Engineer: The target is a Bacteroidota protein with an HxlR-type helix-turn-helix domain, and the binder is a nanobody.

Target: MENQDLKSEKKFKEYFNLANSSRNFSCPVRDVVAHVSDKWSLLVVYALAGDGTLRFNELKSKIGDVSQRMLTVTVRKLEQDGLVKRTIYPEVPPRVEYQLTSLGMELLNKLVPLIDWAQENSNLIISSRKKAAK

Starting nanobody: QVQLVESGGGLVQPGRSLRLSCAASGYTIRLLAMAWYRQAPGKQRELVASITNYGSTDYADSVKGRFTISRDNGKNTVYLQMNSLKPEDTAVYYCNVRNTDYWGQGTQVTVSS

Computed backbone of the complex, before any changes:
């Protein structure tokens, strides 16, 4: 019989203990989480999931307020991490398309509960933020 | 463990209807673009229909007006309603997370008099 709650707590404590080591400045799990959890990375993953395959300009338009430089850095990072696949077609000019990999799809699946939590709690969080802004 | 399982295929006479289902497990399809493809013997796999996460649909010209793609996110399932079937529709039909390597095993549709 597996106890998923106990396994999760034990894994979390193990991550903490690795982070407390003076010789381990970088926890691999911490690095991965930080690397994929930024605003632009999450929006790229979300946009590709919803439309499937997008060209660079389509992706930029779907996200909205991202600069070309920031989107370029973001998709390159996601490709390097194996979360996004870039395909280059030899046209003039070359056509470049982006899509999620299987690993990117797994990441998206883990994001669903977070998105749902945010949706359920958005009014509370936004109200709290407005109070603090004054 | 992500799986797509197609069902609803079979042998039917021309002019009849079939409804294909694609049940997803191991993840929710709510945020995903989904598609149906088909592959006839000796031919390339071709897109039949697609649906975005917000319900916008697109169809191959050869099936427009006869086929309808739909989704039920509550049941984690995508459907393909195929009306007025023709012998040319004979193929293995595959469910796919749009433009990814996630495919089902396929279900055979055979339209023959």
């Amino acid at each position: 019989m597996e106890n998923q709650d106990l396994k999760s707590e034990k894994k979390f404590k193990e991550y903490f203990n690795l982070a407390n080591s003076s010789r381990n400045f970088s926890c691999p799990v911490r690095d991965v989480v930080a690397h994929v959890s930024d605003k632009w990375s999450l929006l790229v993953v979300y946009a590709l999931a919803g439309d499937g395959t997008l060209r660079f300009n389509e992706l930029k338009s779907k996200i909205g307020d991202v600069s070309q430089r920031m989107l370029t850095v973001t998709v390159r990072k996601l490709e390097q991490d194996g979360l996004v696949k870039r395909t280059i077609y030899p046209e003039v000019p070359p056509r470049v398309e982006y899509q999620l990999t299987s690993l990117g799809m797994e990441l998206l699946n883990k994001l669903v509960p977070l998105i749902d939590w945010a949706q359920e709690n958005s009014n509370l969080i936004i109200s709290s933020r407005k109070k603090a802004a004054k | 463990q992500v799986q797509l399982v197609e069902s609803g295929g079979g042998l039917v006479q021309p002019g009849r209807s079939l409804r294909l289902s694609c049940a997803a497990s191991g993840y929710t399809i709510r945020l995903l673009a989904m598609a149906w493809y088909r592959q006839a013997p000796g031919k390339q796999r071709e897109l039949v229909a697609s649906i975005t996460n917000y319900g916008s649909t697109d169809y191959a010209d050869s099936v427009k007006g006869r086929f309808t793609i739909s989704r039920d996110n509550g049941k984690n399932t995508v459907y393909l309603q195929m009306n007025s079937l023709k012998p040319e529709d004979t193929a293995v039909y595959y469910c796919n997370v749009r433009n990814t390597d996630y495919w089902g095993q396929g279900t055979q549709v055979t339209v023959s008099s």

Where do they meet?

Analyst: At a mostly helical site. Target residues Y46, M105, L108, V112 and I115 offer hydrophobic surface, D51, K62, D116 and Q119 offer polar partners, and backbone is available at A49, G50, Q99 and L100. Numbering is sequential along each chain, with no antibody scheme. Every structure and effect on binding is computed from a model's assessment of the interface, not measured.

Engineer: Should L31Y go into the affinity-maturation round?

Analyst: Yes, it is predicted to boost binding, and it becomes the running best. In CDR1, leucine rests against target Y46 and L108. Tyrosine keeps Y46, trades L108 for V112, I115 and Q119, and hydrogen-bonds to D116 and Q119. A ring with a polar tip seems to suit this mixed surface, although binder Y102 loses contact with target S102.

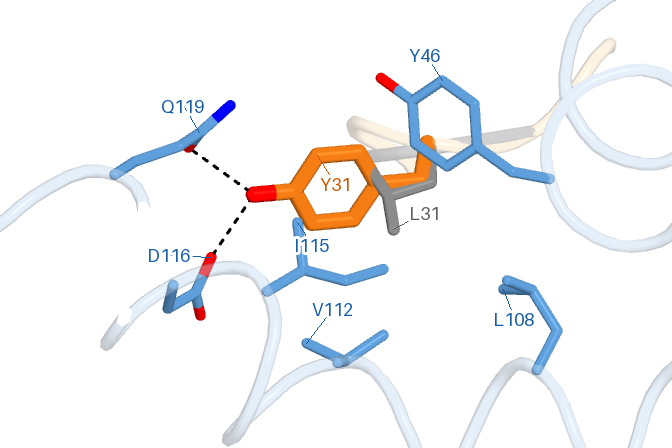
L31Y, with the old side chain gray, the new one orange, and target residues including Y46, D116 and Q119 blue. The close-ups each come from a single predicted structure, whose polar contacts are dashed; the text follows the consensus of the predictions, so the two can differ.

Engineer: How does Y27D+Y31I+Y54W bind compared with the running best?

Analyst: Much more weakly, by prediction. Binder Y27 touches target N109, Y31 makes its hydrogen bonds, and Y54 in CDR2 bonds to target D51 and K62. The variant cannot be placed reliably. Losing the tyrosine hydroxyls may matter, but no substitution can be singled out.

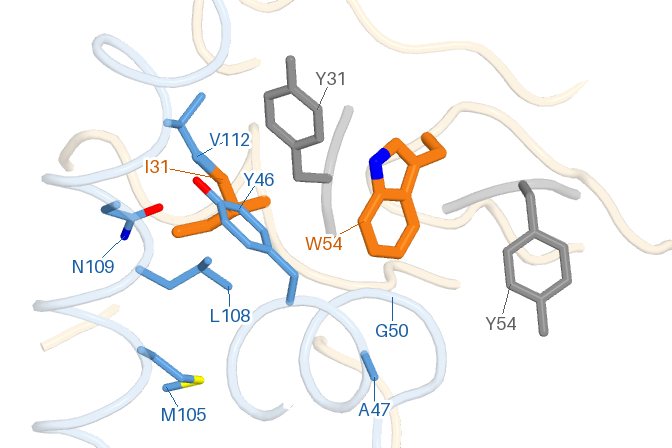
Y31I and Y54W, shown with target Y46, G50, L108 and V112.

Engineer: Is binding better after Y27H+L32S, or not?

Analyst: It is predicted to be far worse. In CDR1, Y27 lies against target N109, and L32 against target M105 and L108. The new arrangement is uncertain, but a small polar serine would probably cover those hydrophobic side chains poorly.

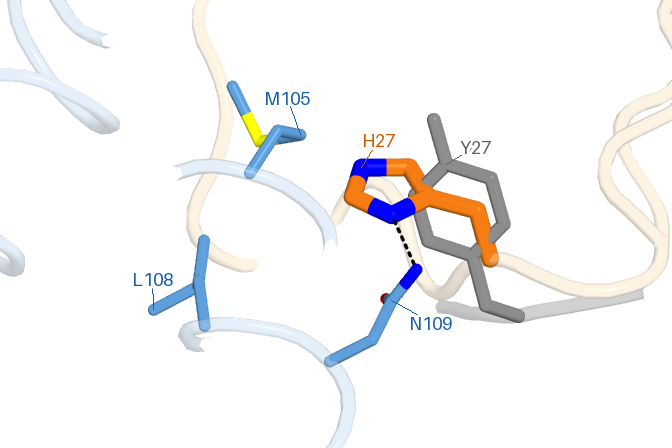
Y27H, shown with target M105, L108 and N109.

Engineer: I only have budget for variants that improve binding. Does R30Y+Y31V+Y54E qualify?

Analyst: It doesn't; predicted binding is about flat. Binder position 30 swaps its salt bridge with target D116 for a hydrogen bond. V31 loses tyrosine's polar contacts but touches target Y46, L108 and V112 and bonds to the G50 backbone. E54 gives up target D51 and forms a salt bridge with K62, while binder L32 loses target L108. Gains and losses may cancel, and L31Y remains the running best.

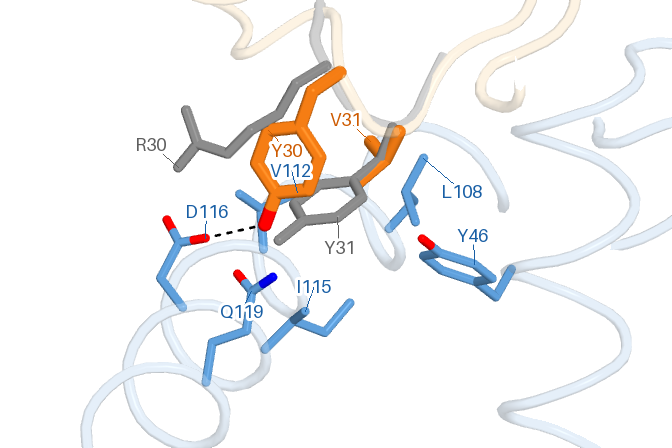
Y31V and R30Y, shown with target Y46, L108, V112 and D116.

Engineer: Does Y31R+L32M belong in the maturation round?

Analyst: No, it is expected to undermine binding severely. It replaces the ring lying against target Y46, V112 and I115, and the leucine against M105 and L108. No dependable structure emerges, though a flexible, charged arginine seems a poor match for that surface.

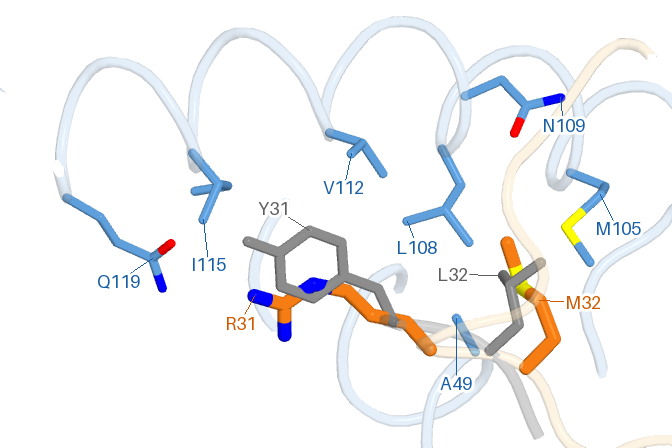
Y31R and L32M, shown with target M105, L108, V112 and I115.

Engineer: Describe how N53E+N99S binds compared with the running best.

Analyst: Far more weakly, in the model. N53 in CDR2 shares a backbone hydrogen bond with target G50, while N99 in CDR3 bonds to target T53 and touches Q99. The variant's contacts are unresolved. Glutamate might be repelled by target D51, but its effect cannot be separated from serine's.

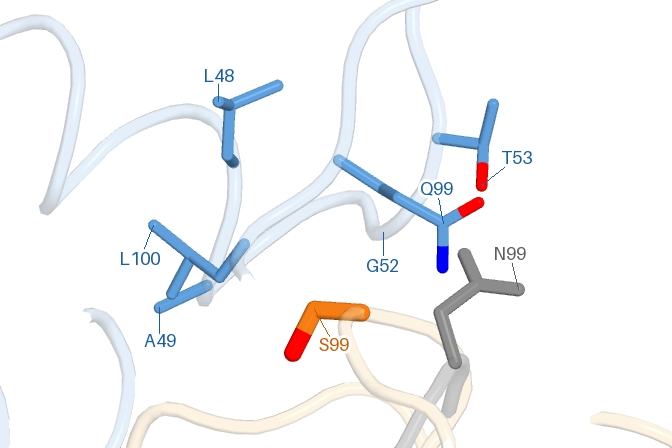
N99S, shown with target G52, T53, Q99 and L100.

Engineer: Is binding better after L32G?

Analyst: No, it is computed to be much worse. Glycine removes the side chain that meets target M105 and L108, and it may loosen CDR1. The binder's placement becomes uncertain, but this lone substitution suggests that position 32 needs hydrophobic bulk.

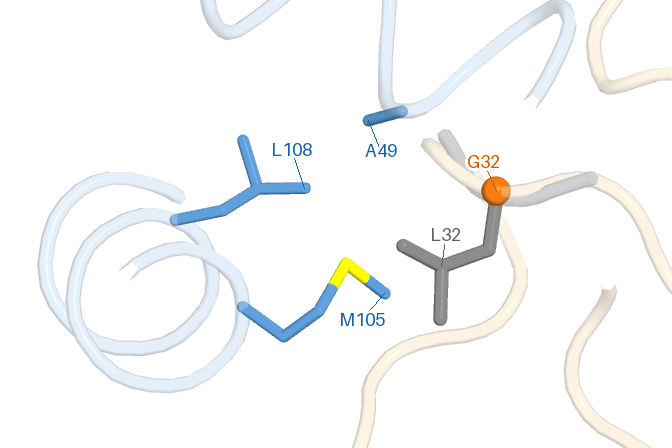
L32G, shown with target A49, M105 and L108.

Engineer: Does N99Y earn a place in my budget?

Analyst: It doesn't; predicted binding goes down. Asparagine hydrogen-bonds to target T53 beside Q99. Tyrosine may be too large for that spot by the strand, though its contacts cannot be assigned with confidence.

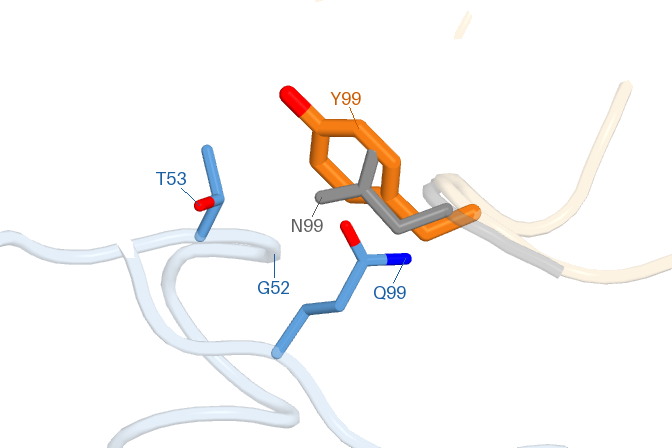
N99Y, shown with target G52, T53 and Q99.

Engineer: Should A33V go into the maturation round?

Analyst: No, it is predicted to weaken binding greatly. A33 in CDR1 pairs its backbone with target A49 and sits against D51. The variant has no trustworthy placement, perhaps because such a close approach leaves no room for a branched side chain.

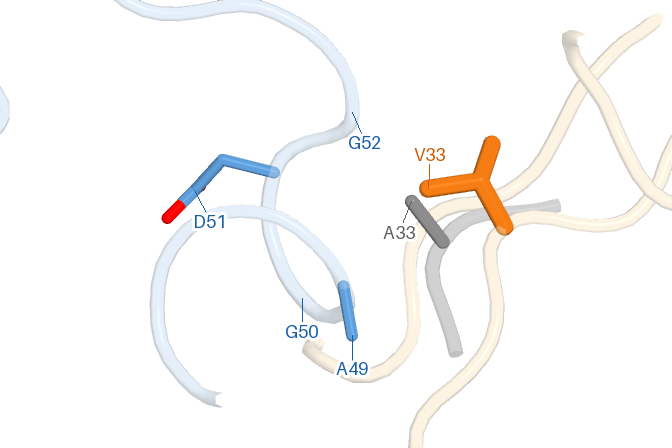
A33V, shown with target A49, G50, D51 and G52.

Engineer: How does R30W+Y102K compare with the running best?

Analyst: Its modelled binding is far weaker. Binder R30 forms a salt bridge with target D116, whereas Y102 in CDR3 only grazes target M105 and E106. Losing the charge pair is a plausible cause, but the new geometry is unclear, and the earlier variant containing R30Y holds level without it.

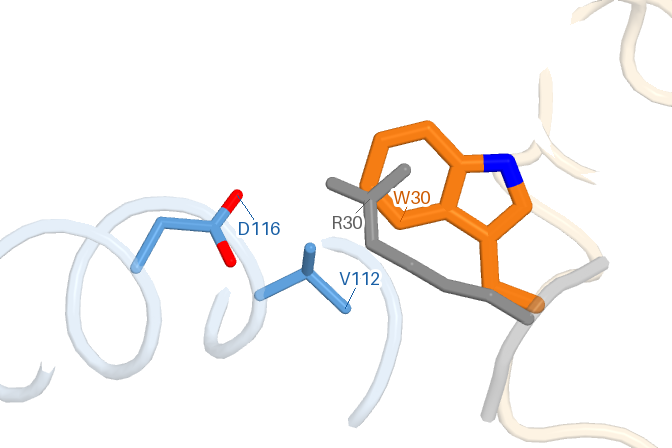
R30W, shown with target V112 and D116.

Engineer: Is binding better after Y31W+Y54F+T100V, or not?

Analyst: Far worse, the prediction says. Binder Y31 bonds to target D116 and Q119, binder Y54 to D51 and K62, and binder T100 touches M105. Each substitution removes a hydroxyl, and tryptophan adds bulk. Without a reliable structure, the blame cannot be divided.

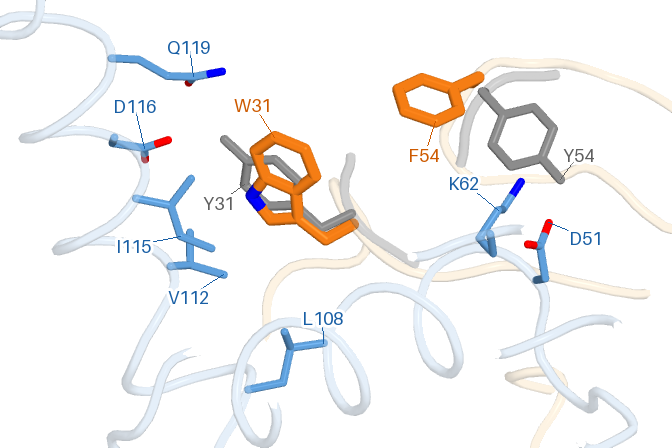
Y31W and Y54F, shown with target D51, K62, D116 and Q119.

Engineer: Does Y31N qualify for the budget?

Analyst: It doesn't; expected binding falls sharply. The model cannot settle on an arrangement. Asparagine can make hydrogen bonds, but is probably too short and polar to cover target Y46, V112 and I115 while reaching D116 and Q119 as tyrosine does.

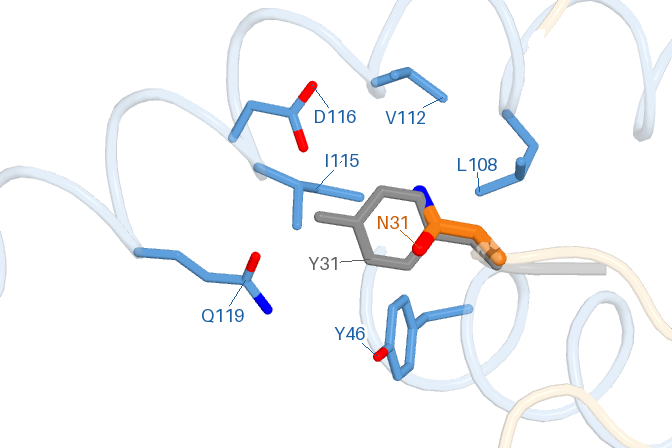
Y31N laid onto the earlier design's pose, with target Y46, V112, D116 and Q119.

Engineer: Should R98S go into the maturation round?

Analyst: Yes, it is predicted to strengthen binding, and it joins L31Y in the running best. In CDR3, arginine leans on target G52, whereas serine hydrogen-bonds to the backbone of target A49. Binder Y102 also regains contact with target S102. A small polar residue seems to fit better beside this stretch of backbone.

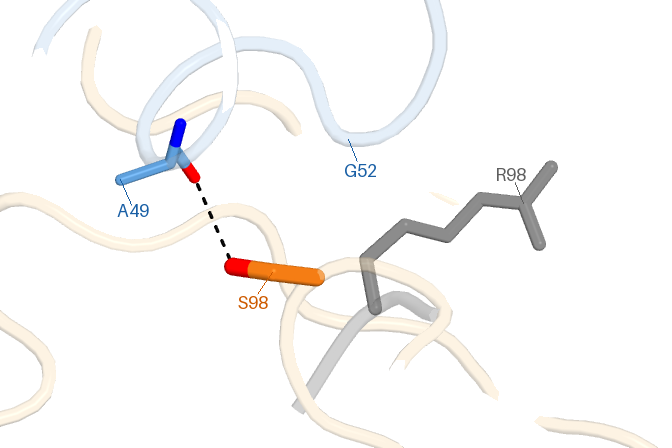
R98S, shown with target A49 and G52.

Engineer: Describe how G26Q+N53S binds compared with the running best.

Analyst: More tightly, by prediction, so both substitutions are carried forward. G26 in CDR1 makes a backbone hydrogen bond to target N109, which glutamine merely brushes. Binder S53 keeps asparagine's backbone bond and contact with target G50. These contacts don't explain the gain.

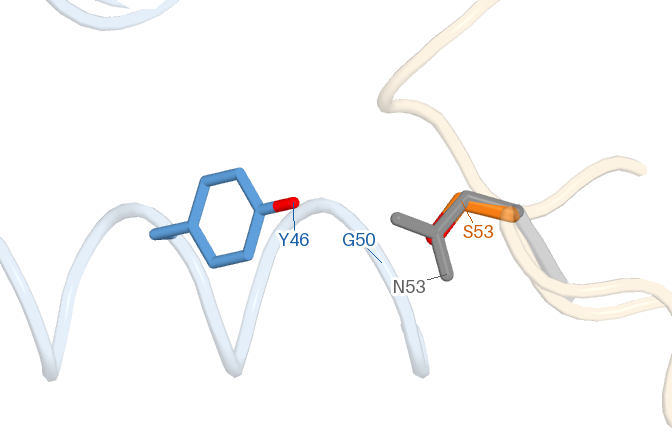
N53S, shown with target Y46 and G50.

Engineer: Is binding better after L32F+A33S+T52E, or not?

Analyst: It is predicted to be much worse. Binder F32 adds target A49 and N109 to leucine's contacts, S33 adds a bond to the target G52 backbone, and binder V2, Q26 and D101 gain contacts too. But in CDR2, E52 puts a negative charge beside target D51, where threonine is neutral, and binder Y54 loses its bonds to D51 and K62. Repulsion and those lost bonds may outweigh the additions.

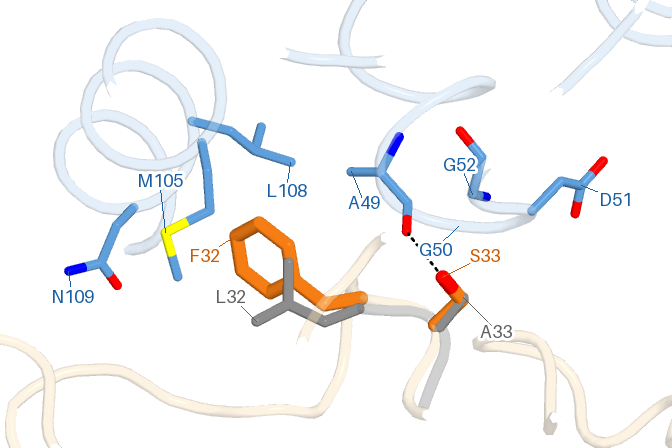
L32F and A33S, shown with target A49, D51, G52, M105 and L108.

Engineer: Would A33D+S53N+N99Y qualify for the budget?

Analyst: No, computed binding drops steeply. Binder A33, S53 and N99 make backbone bonds to target A49, G50 and Q99 respectively, and the variant's contacts are uncertain. Aspartate could crowd and repel target D51, and N99Y is already unfavorable alone.

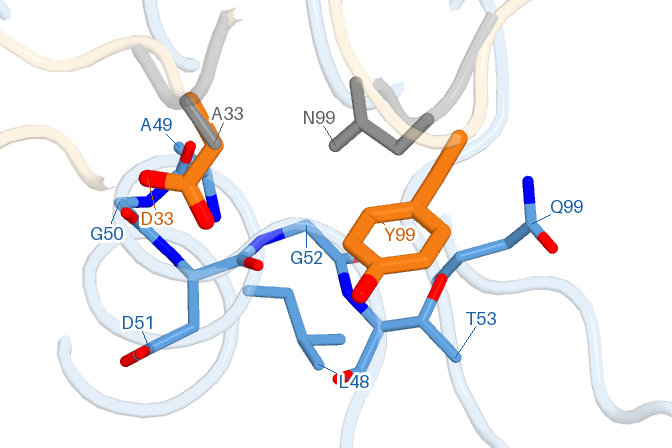
N99Y and A33D laid onto the earlier design's pose, with target A49, D51, T53 and Q99.

Engineer: Should L32I+N99A+T100G go into the maturation round?

Analyst: Yes, it is expected to boost binding, and all three enter the running best. Binder I32 keeps leucine's contacts with target M105 and L108. A99 leaves target G52 and Q99 for L100, and G100 trades threonine's contact with target M105 for a backbone bond to L100. The binder's S98 backbone now bonds to target Q99, while its T52 and V97 lose target D51 and M105. Smaller residues may let CDR3 lie along the strand, though no substitution is tested alone.

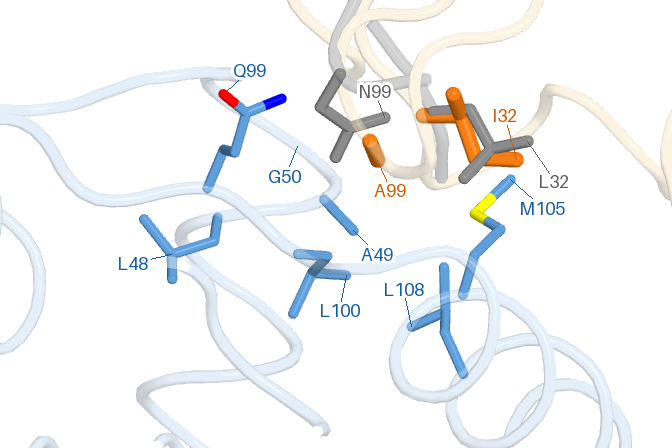
L32I and N99A, shown with target Q99, L100, M105 and L108.

Engineer: Which design is best overall?

Analyst: G26Q+L31Y+L32I+N53S+R98S+N99A+T100G, which has a confidently modelled interface and is predicted to bind far better than the start.

Final nanobody: QVQLVESGGGLVQPGRSLRLSCAASQYTIRYIAMAWYRQAPGKQRELVASITSYGSTDYADSVKGRFTISRDNGKNTVYLQMNSLKPEDTAVYYCNVSAGDYWGQGTQVTVSS

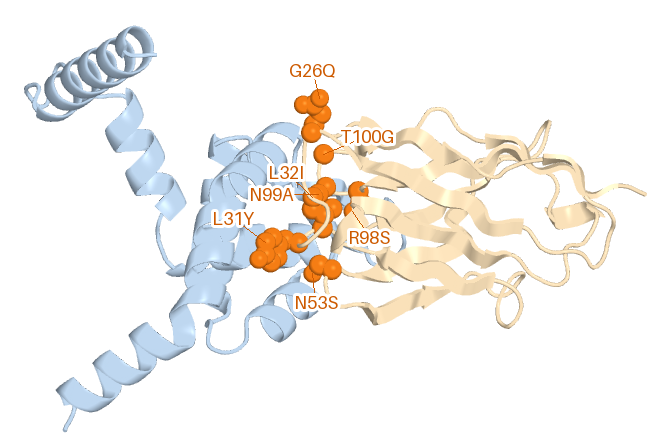
The final complex, with the target pale blue, the binder pale orange, and side chains that differ from the start as orange spheres.

Engineer: What does this target want from a binder?

Analyst: The predictions favor a CDR1 that covers the hydrophobic helical surface and reaches its polar edge. That means tyrosine at binder position 31, spanning target Y46, V112 and I115 and bonding to D116 and Q119, and leucine or isoleucine at 32, against target M105 and L108. Binder R30 pairs with target D116, and a small A33 lets the backbone meet target A49.

In CDR2 they favor S53 against target G50, and Y54 bonding to target D51 and K62. In CDR3 they favor small residues at 98 to 100, with backbone bonds to target Q99 and L100. Of the retained substitutions, only L31Y and R98S have individual support.

They disfavor glycine at binder position 32, asparagine at 31, valine at 33 and tyrosine at 99. Less certainly, since the evidence comes from combined substitutions, they also argue against acidic residues at 33, 52 and 53, near the target's D51.